# Mutating a nanobody against a Bacillota post-transcriptional regulator

The target, a post-transcriptional regulator or one domain of it: MTKEEIWEMTLPRYLRNDIEAYVKGVEENSSLLDCLWGEVYGSINSALYSYVISDEQARFLRKKYLGINLEDDEHVD

The starting nanobody: QLQLVESGGGLVQAGGSMRLSCAASRNIEYLFMGWHRQAPGKQRELVAKITRVGTYYADSVKGRFTISRDNTKNTVYLQMNSLKVEDTAVYYCAAEIGAGSPSYWGQGTQVTVSS

Numbering runs sequentially along each chain, with no antibody scheme. The structures, and every call on whether a mutation helps, hurts or preserves binding, are computed rather than measured.

The target site includes a helical region around Tyr22, Val26 and Trp37, another helical stretch at Lys63 to Leu66, and an acidic loop running on from Gly67. Initially, the nanobody's CDR1 sets Arg26 against target Asn29, Tyr30 against Trp37 and Phe32 against Tyr65. CDR2 follows the target's loop, while Ile97 in CDR3 meets target Val26.

Each round mutates the current lead, the best nanobody so far, and is judged against it.

## Round 1: glutamate in place of Tyr57

Glutamate in place of Tyr57, in CDR2, is predicted to leave binding about the same. The tyrosine's backbone hydrogen-bonds to target Glu71, whereas glutamate makes no lasting contact. That bond looks dispensable, but with nothing gained, the starting design stays.

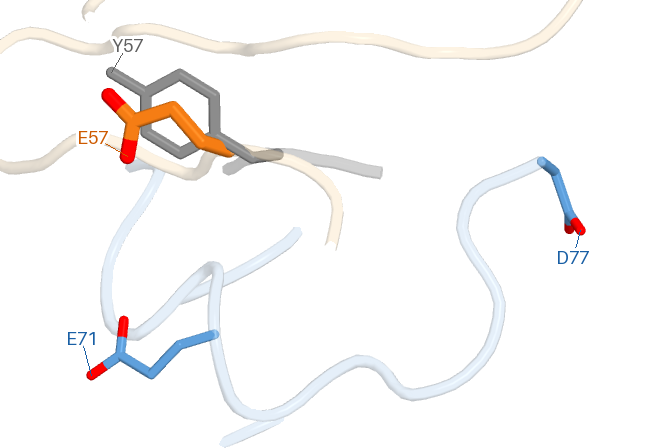
Glutamate in place of Tyr57 near target Glu71 and Asp77, with the old side chain gray, the new one orange and target residues blue. Dashes in these pictures mark polar contacts in a single prediction; the text goes by what most predictions agree on, which may be fewer bonds.

## Round 2: methionine in place of Tyr30

In CDR1, methionine in place of Tyr30 is predicted to diminish binding sharply. Tyrosine nestles against target Tyr22, Leu33 and Trp37, while the mutant cannot be placed reliably. A flexible chain is probably a poor substitute for a flat ring on this aromatic patch.

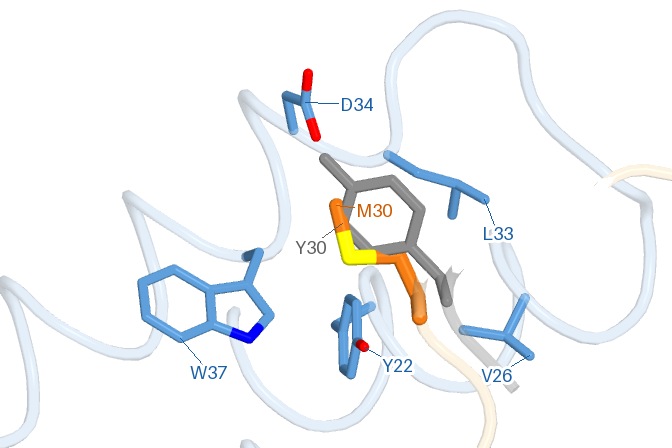
Methionine in place of Tyr30, with target Tyr22, Leu33 and Trp37.

## Round 3: valine in place of Thr51, leucine in place of Gly54

Valine in place of Thr51 with leucine in place of Gly54 greatly diminishes predicted binding. In CDR2, Thr51 hydrogen-bonds to the target's Gly67 backbone, and Gly54 grazes target Gly67 and Leu70. No convincing complex emerges for the mutant. The missing hydroxyl, crowding by leucine, or both could be responsible.

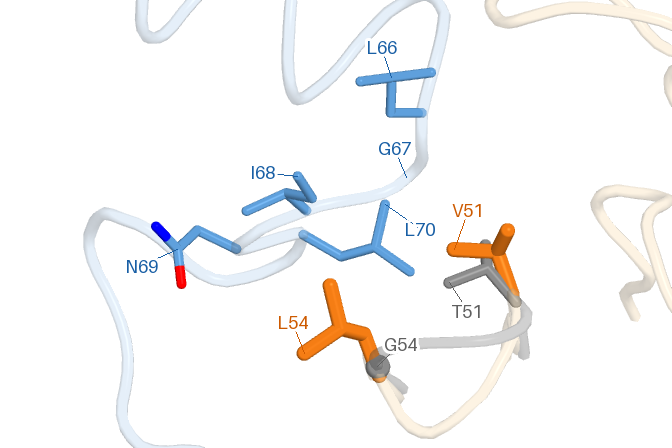
Valine in place of Thr51 and leucine in place of Gly54, overlaid on the earlier pose by target Gly67 and Leu70.

## Round 4: valine in place of Ile97

Predicted binding holds steady with valine in place of Ile97. Both branched side chains rest on target Val26 and Glu27, so this CDR3 position seems able to spare a carbon. The current lead keeps isoleucine.

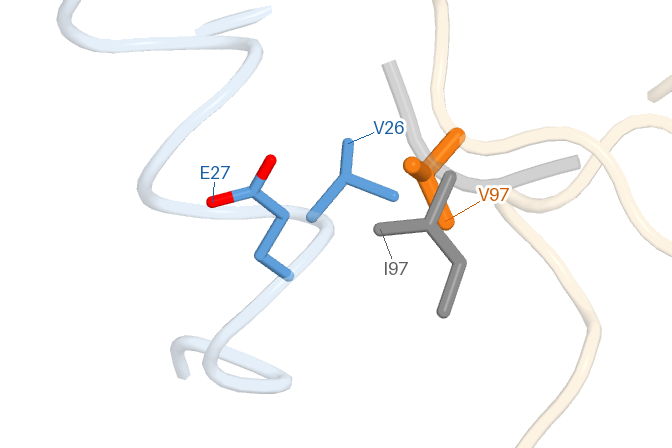
Valine in place of Ile97, beside target Val26 and Glu27.

## Round 5: methionine in place of Tyr30, tryptophan in place of Thr51

Combining methionine in place of Tyr30 with tryptophan in place of Thr51 is predicted to diminish binding severely. The ring against target Trp37 and the hydroxyl facing target Gly67 both go, and the binding mode becomes uncertain. Methionine alone already does comparable damage, so this says little about tryptophan.

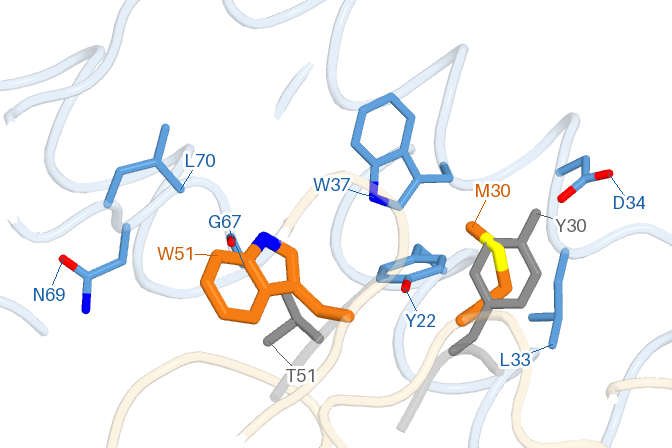
Methionine in place of Tyr30 and tryptophan in place of Thr51, with target Tyr22, Trp37, Gly67 and Leu70.

## Round 6: threonine in place of Leu31

Threonine in place of Leu31 is predicted to preserve binding and is not adopted. Either residue only brushes target Val26, which may be why this CDR1 position accepts something smaller and more polar. Elsewhere, binder Arg26 gains a hydrogen bond and Tyr57 loses one.

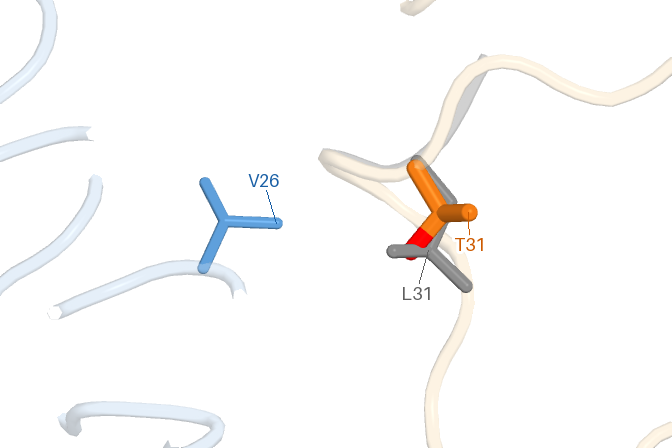
Threonine in place of Leu31, next to target Val26.

## Round 7: glycine in place of Tyr56, arginine in place of Tyr57

With glycine in place of Tyr56 and arginine in place of Tyr57, predicted binding hardly moves, and both tyrosines stay. Glycine gives up the packing on target Leu70 and Glu71, and arginine merely skims target Glu74. A new backbone hydrogen bond between binder Ala99 and target Lys64 may offset the loss.

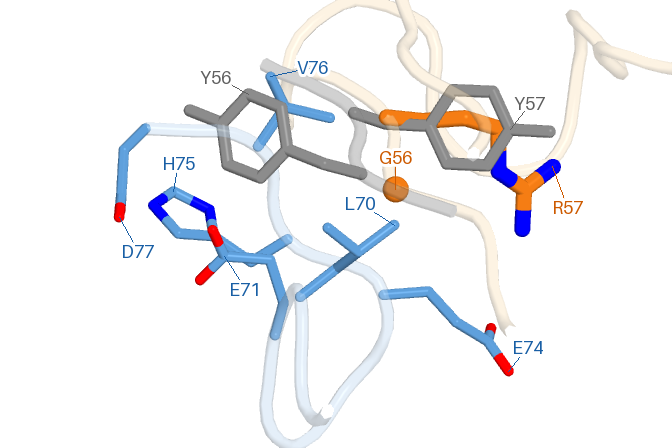
Glycine in place of Tyr56 and arginine in place of Tyr57, with target Leu70, Glu71 and Glu74.

## Round 8: leucine in place of Ala99

Leucine in place of Ala99, in CDR3, is predicted to boost binding and enters the current lead. Alanine has no stable contact, but leucine reaches target Lys63, Lys64 and Leu70, and its backbone hydrogen-bonds to that of Lys64. Lysines have long hydrocarbon stems, which plausibly make good partners for leucine despite their charged tips.

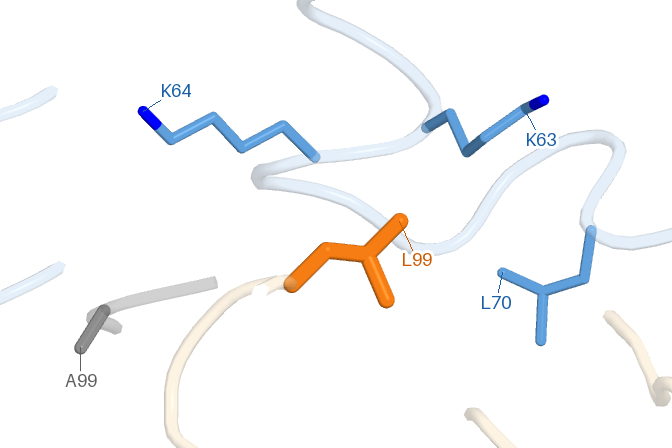
Leucine in place of Ala99 by target Lys63, Lys64 and Leu70, with the old binder overlaid on the new pose.

## Round 9: serine in place of Thr51, tryptophan in place of Tyr56

Together, serine in place of Thr51 and tryptophan in place of Tyr56 boost predicted binding, and both carry forward. Serine keeps the hydrogen bond to the target's Gly67 backbone while letting go of Leu70. Tyr56 by now leans only on target Leu70; the larger tryptophan also covers Glu71 and Val76 and hydrogen-bonds to Asp73. That wider reach is a tempting explanation, but neither mutation is tested alone.

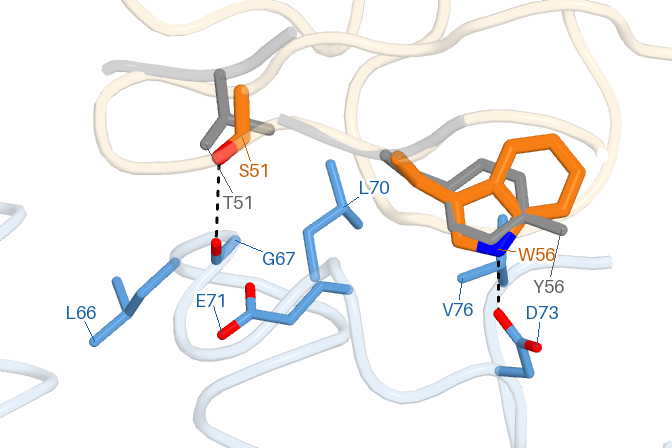
Serine in place of Thr51 and tryptophan in place of Tyr56, with target Gly67, Leu70, Asp73 and Val76.

## Round 10: lysine in place of Arg26, isoleucine in place of Asn27

Lysine in place of Arg26 plus isoleucine in place of Asn27 is predicted to diminish binding heavily. Arginine hydrogen-bonds to target Asn29 and the Val26 backbone, whereas lysine scarcely reaches target Glu27. Isoleucine sits more firmly on target Asn29 than asparagine does. Losing arginine's forked hydrogen-bond donor is a likely cause, though isoleucine may contribute.

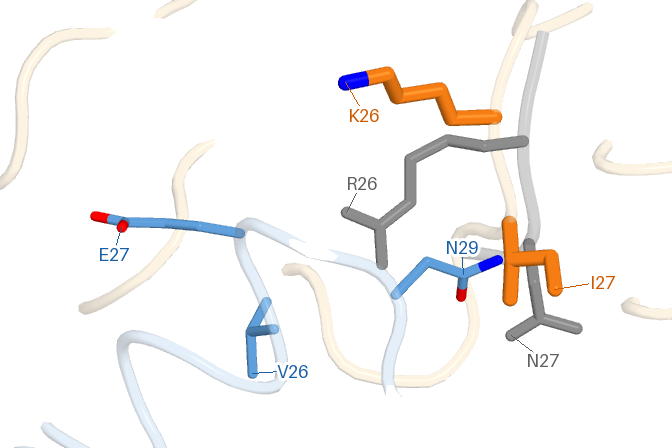
Lysine in place of Arg26 and isoleucine in place of Asn27, with target Val26, Glu27 and Asn29.

## Round 11: glutamate in place of Leu31, aspartate in place of Ser51

Glutamate in place of Leu31 and aspartate in place of Ser51 diminish predicted binding drastically. Leu31 is peripheral, but Ser51 bonds to the target's Gly67 backbone, and the mutant finds no dependable position. Aspartate normally cannot donate a side-chain hydrogen bond, and either new charge might be repelled by the acidic target. The two effects cannot be separated here.

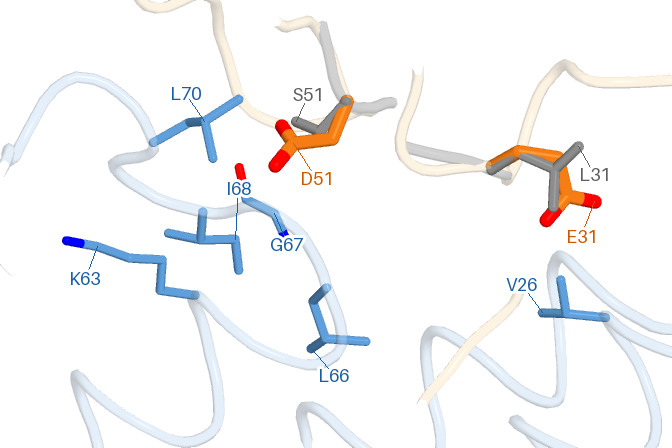
Glutamate in place of Leu31 and aspartate in place of Ser51, overlaid on the earlier pose by target Val26, Gly67 and Leu70.

## Round 12: tyrosine in place of Gly98

Tyrosine in place of Gly98 is predicted to boost binding and is kept. Glycine hardly meets target Lys64, while tyrosine lies against Val23, Lys64 and Tyr65. The CDR3 ring appears to fill unused space, bridging the site's two helical regions.

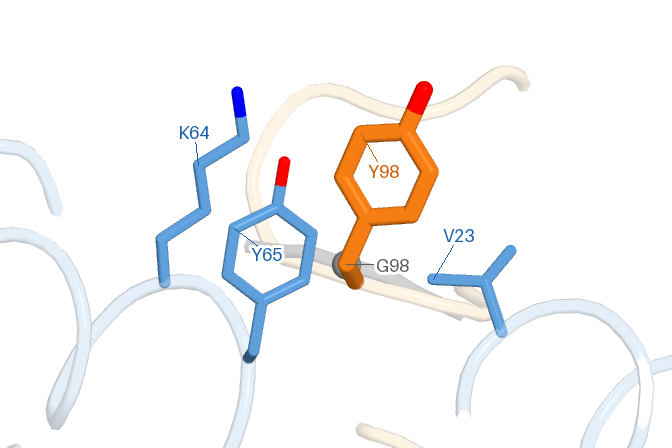
Tyrosine in place of Gly98, with target Val23, Lys64 and Tyr65.

## Round 13: lysine in place of Trp56

Binding is predicted to stay level with lysine in place of Trp56, so tryptophan remains. Lysine still lies along target Leu70 and Glu71 but loses Val76 and the Asp73 hydrogen bond. Those extra contacts seem optional, or perhaps a positive charge near the acidic loop compensates.

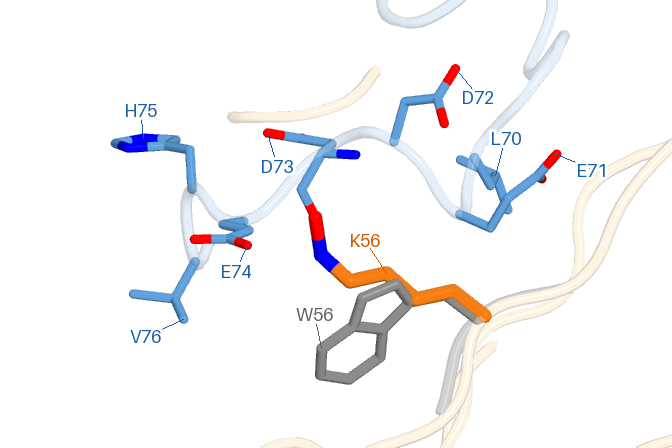
Lysine in place of Trp56, along target Leu70 through Val76.

## Round 14: histidine in place of Trp56, tryptophan in place of Tyr98

Pairing histidine in place of Trp56 with tryptophan in place of Tyr98 is predicted to diminish binding greatly. The nanobody docks differently: position 56 loses its hold on the target's loop, and position 98 leaves target Val23, Lys64 and Tyr65 for Glu39 and Gly42. Tryptophan may be too bulky for tyrosine's niche, but histidine could share the blame.

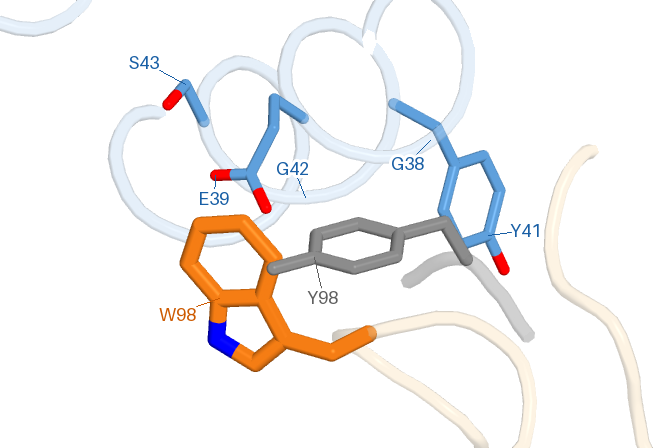
Tryptophan in place of Tyr98 by target Glu39 and Gly42, with the old binder overlaid on the new pose.

## Round 15: leucine in place of Ile50

Leucine in place of Ile50 leaves predicted binding essentially unchanged and is not retained. Both isomers make only glancing contact with target Leu70, so this CDR2 side chain probably contributes little directly.

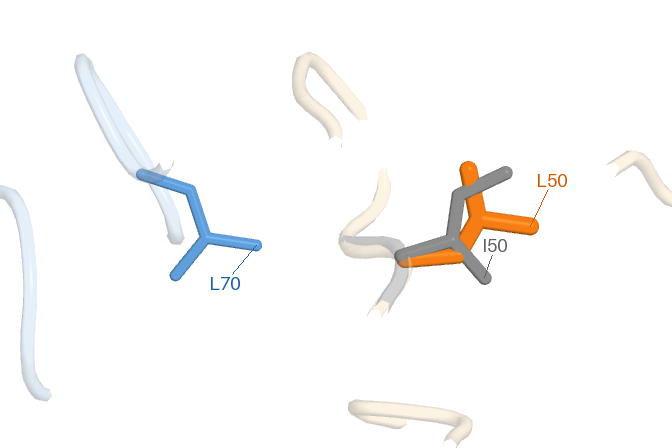
Leucine in place of Ile50, near target Leu70.

## Round 16: leucine in place of Tyr98

Leucine in place of Tyr98 is predicted to diminish binding. It keeps target Tyr65 but no longer packs against Val23 or Lys64, although binder Phe32 picks up the latter. Hydrophobicity alone seems insufficient without the ring's reach.

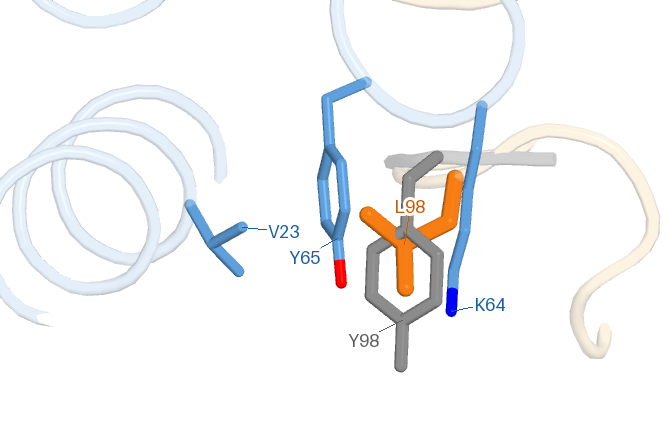
Leucine in place of Tyr98, with target Val23, Lys64 and Tyr65.

## The resulting design and what the target wants

The best design comes from round 12 and carries Ser51, Trp56, Tyr98 and Leu99. Its interface is modelled with confidence, and it is predicted to bind far better than the start.

Its sequence: QLQLVESGGGLVQAGGSMRLSCAASRNIEYLFMGWHRQAPGKQRELVAKISRVGTWYADSVKGRFTISRDNTKNTVYLQMNSLKVEDTAVYYCAAEIYLGSPSYWGQGTQVTVSS

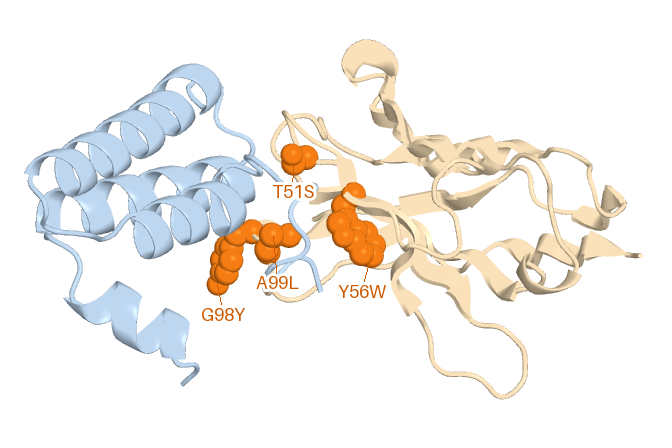
The final complex, with the target pale blue, the binder pale orange and side chains that differ from the start as orange spheres.

In CDR3, the predictions favor covering the surface around target Lys64 with tyrosine at 98 and leucine at 99, while isoleucine or valine serves at 97. In CDR1, they favor aromatic Tyr30 against target Tyr22 and Trp37, and probably Arg26 for its hydrogen bonds. In CDR2, a small hydroxyl side chain at 51 appears to suit the target's Gly67 backbone, though the alternatives all come in double mutants. Binder Phe32 on target Tyr65 and the salt bridge from binder Arg52 to target Asp34 also belong to the final interface but go untested.

Binder positions 31, 50, 56 and 57 tolerate some variation. The predictions argue against methionine at 30 and leucine at 98, and suggest caution with tryptophan at 98, lysine at 26, and hydrophobic or acidic residues at 51.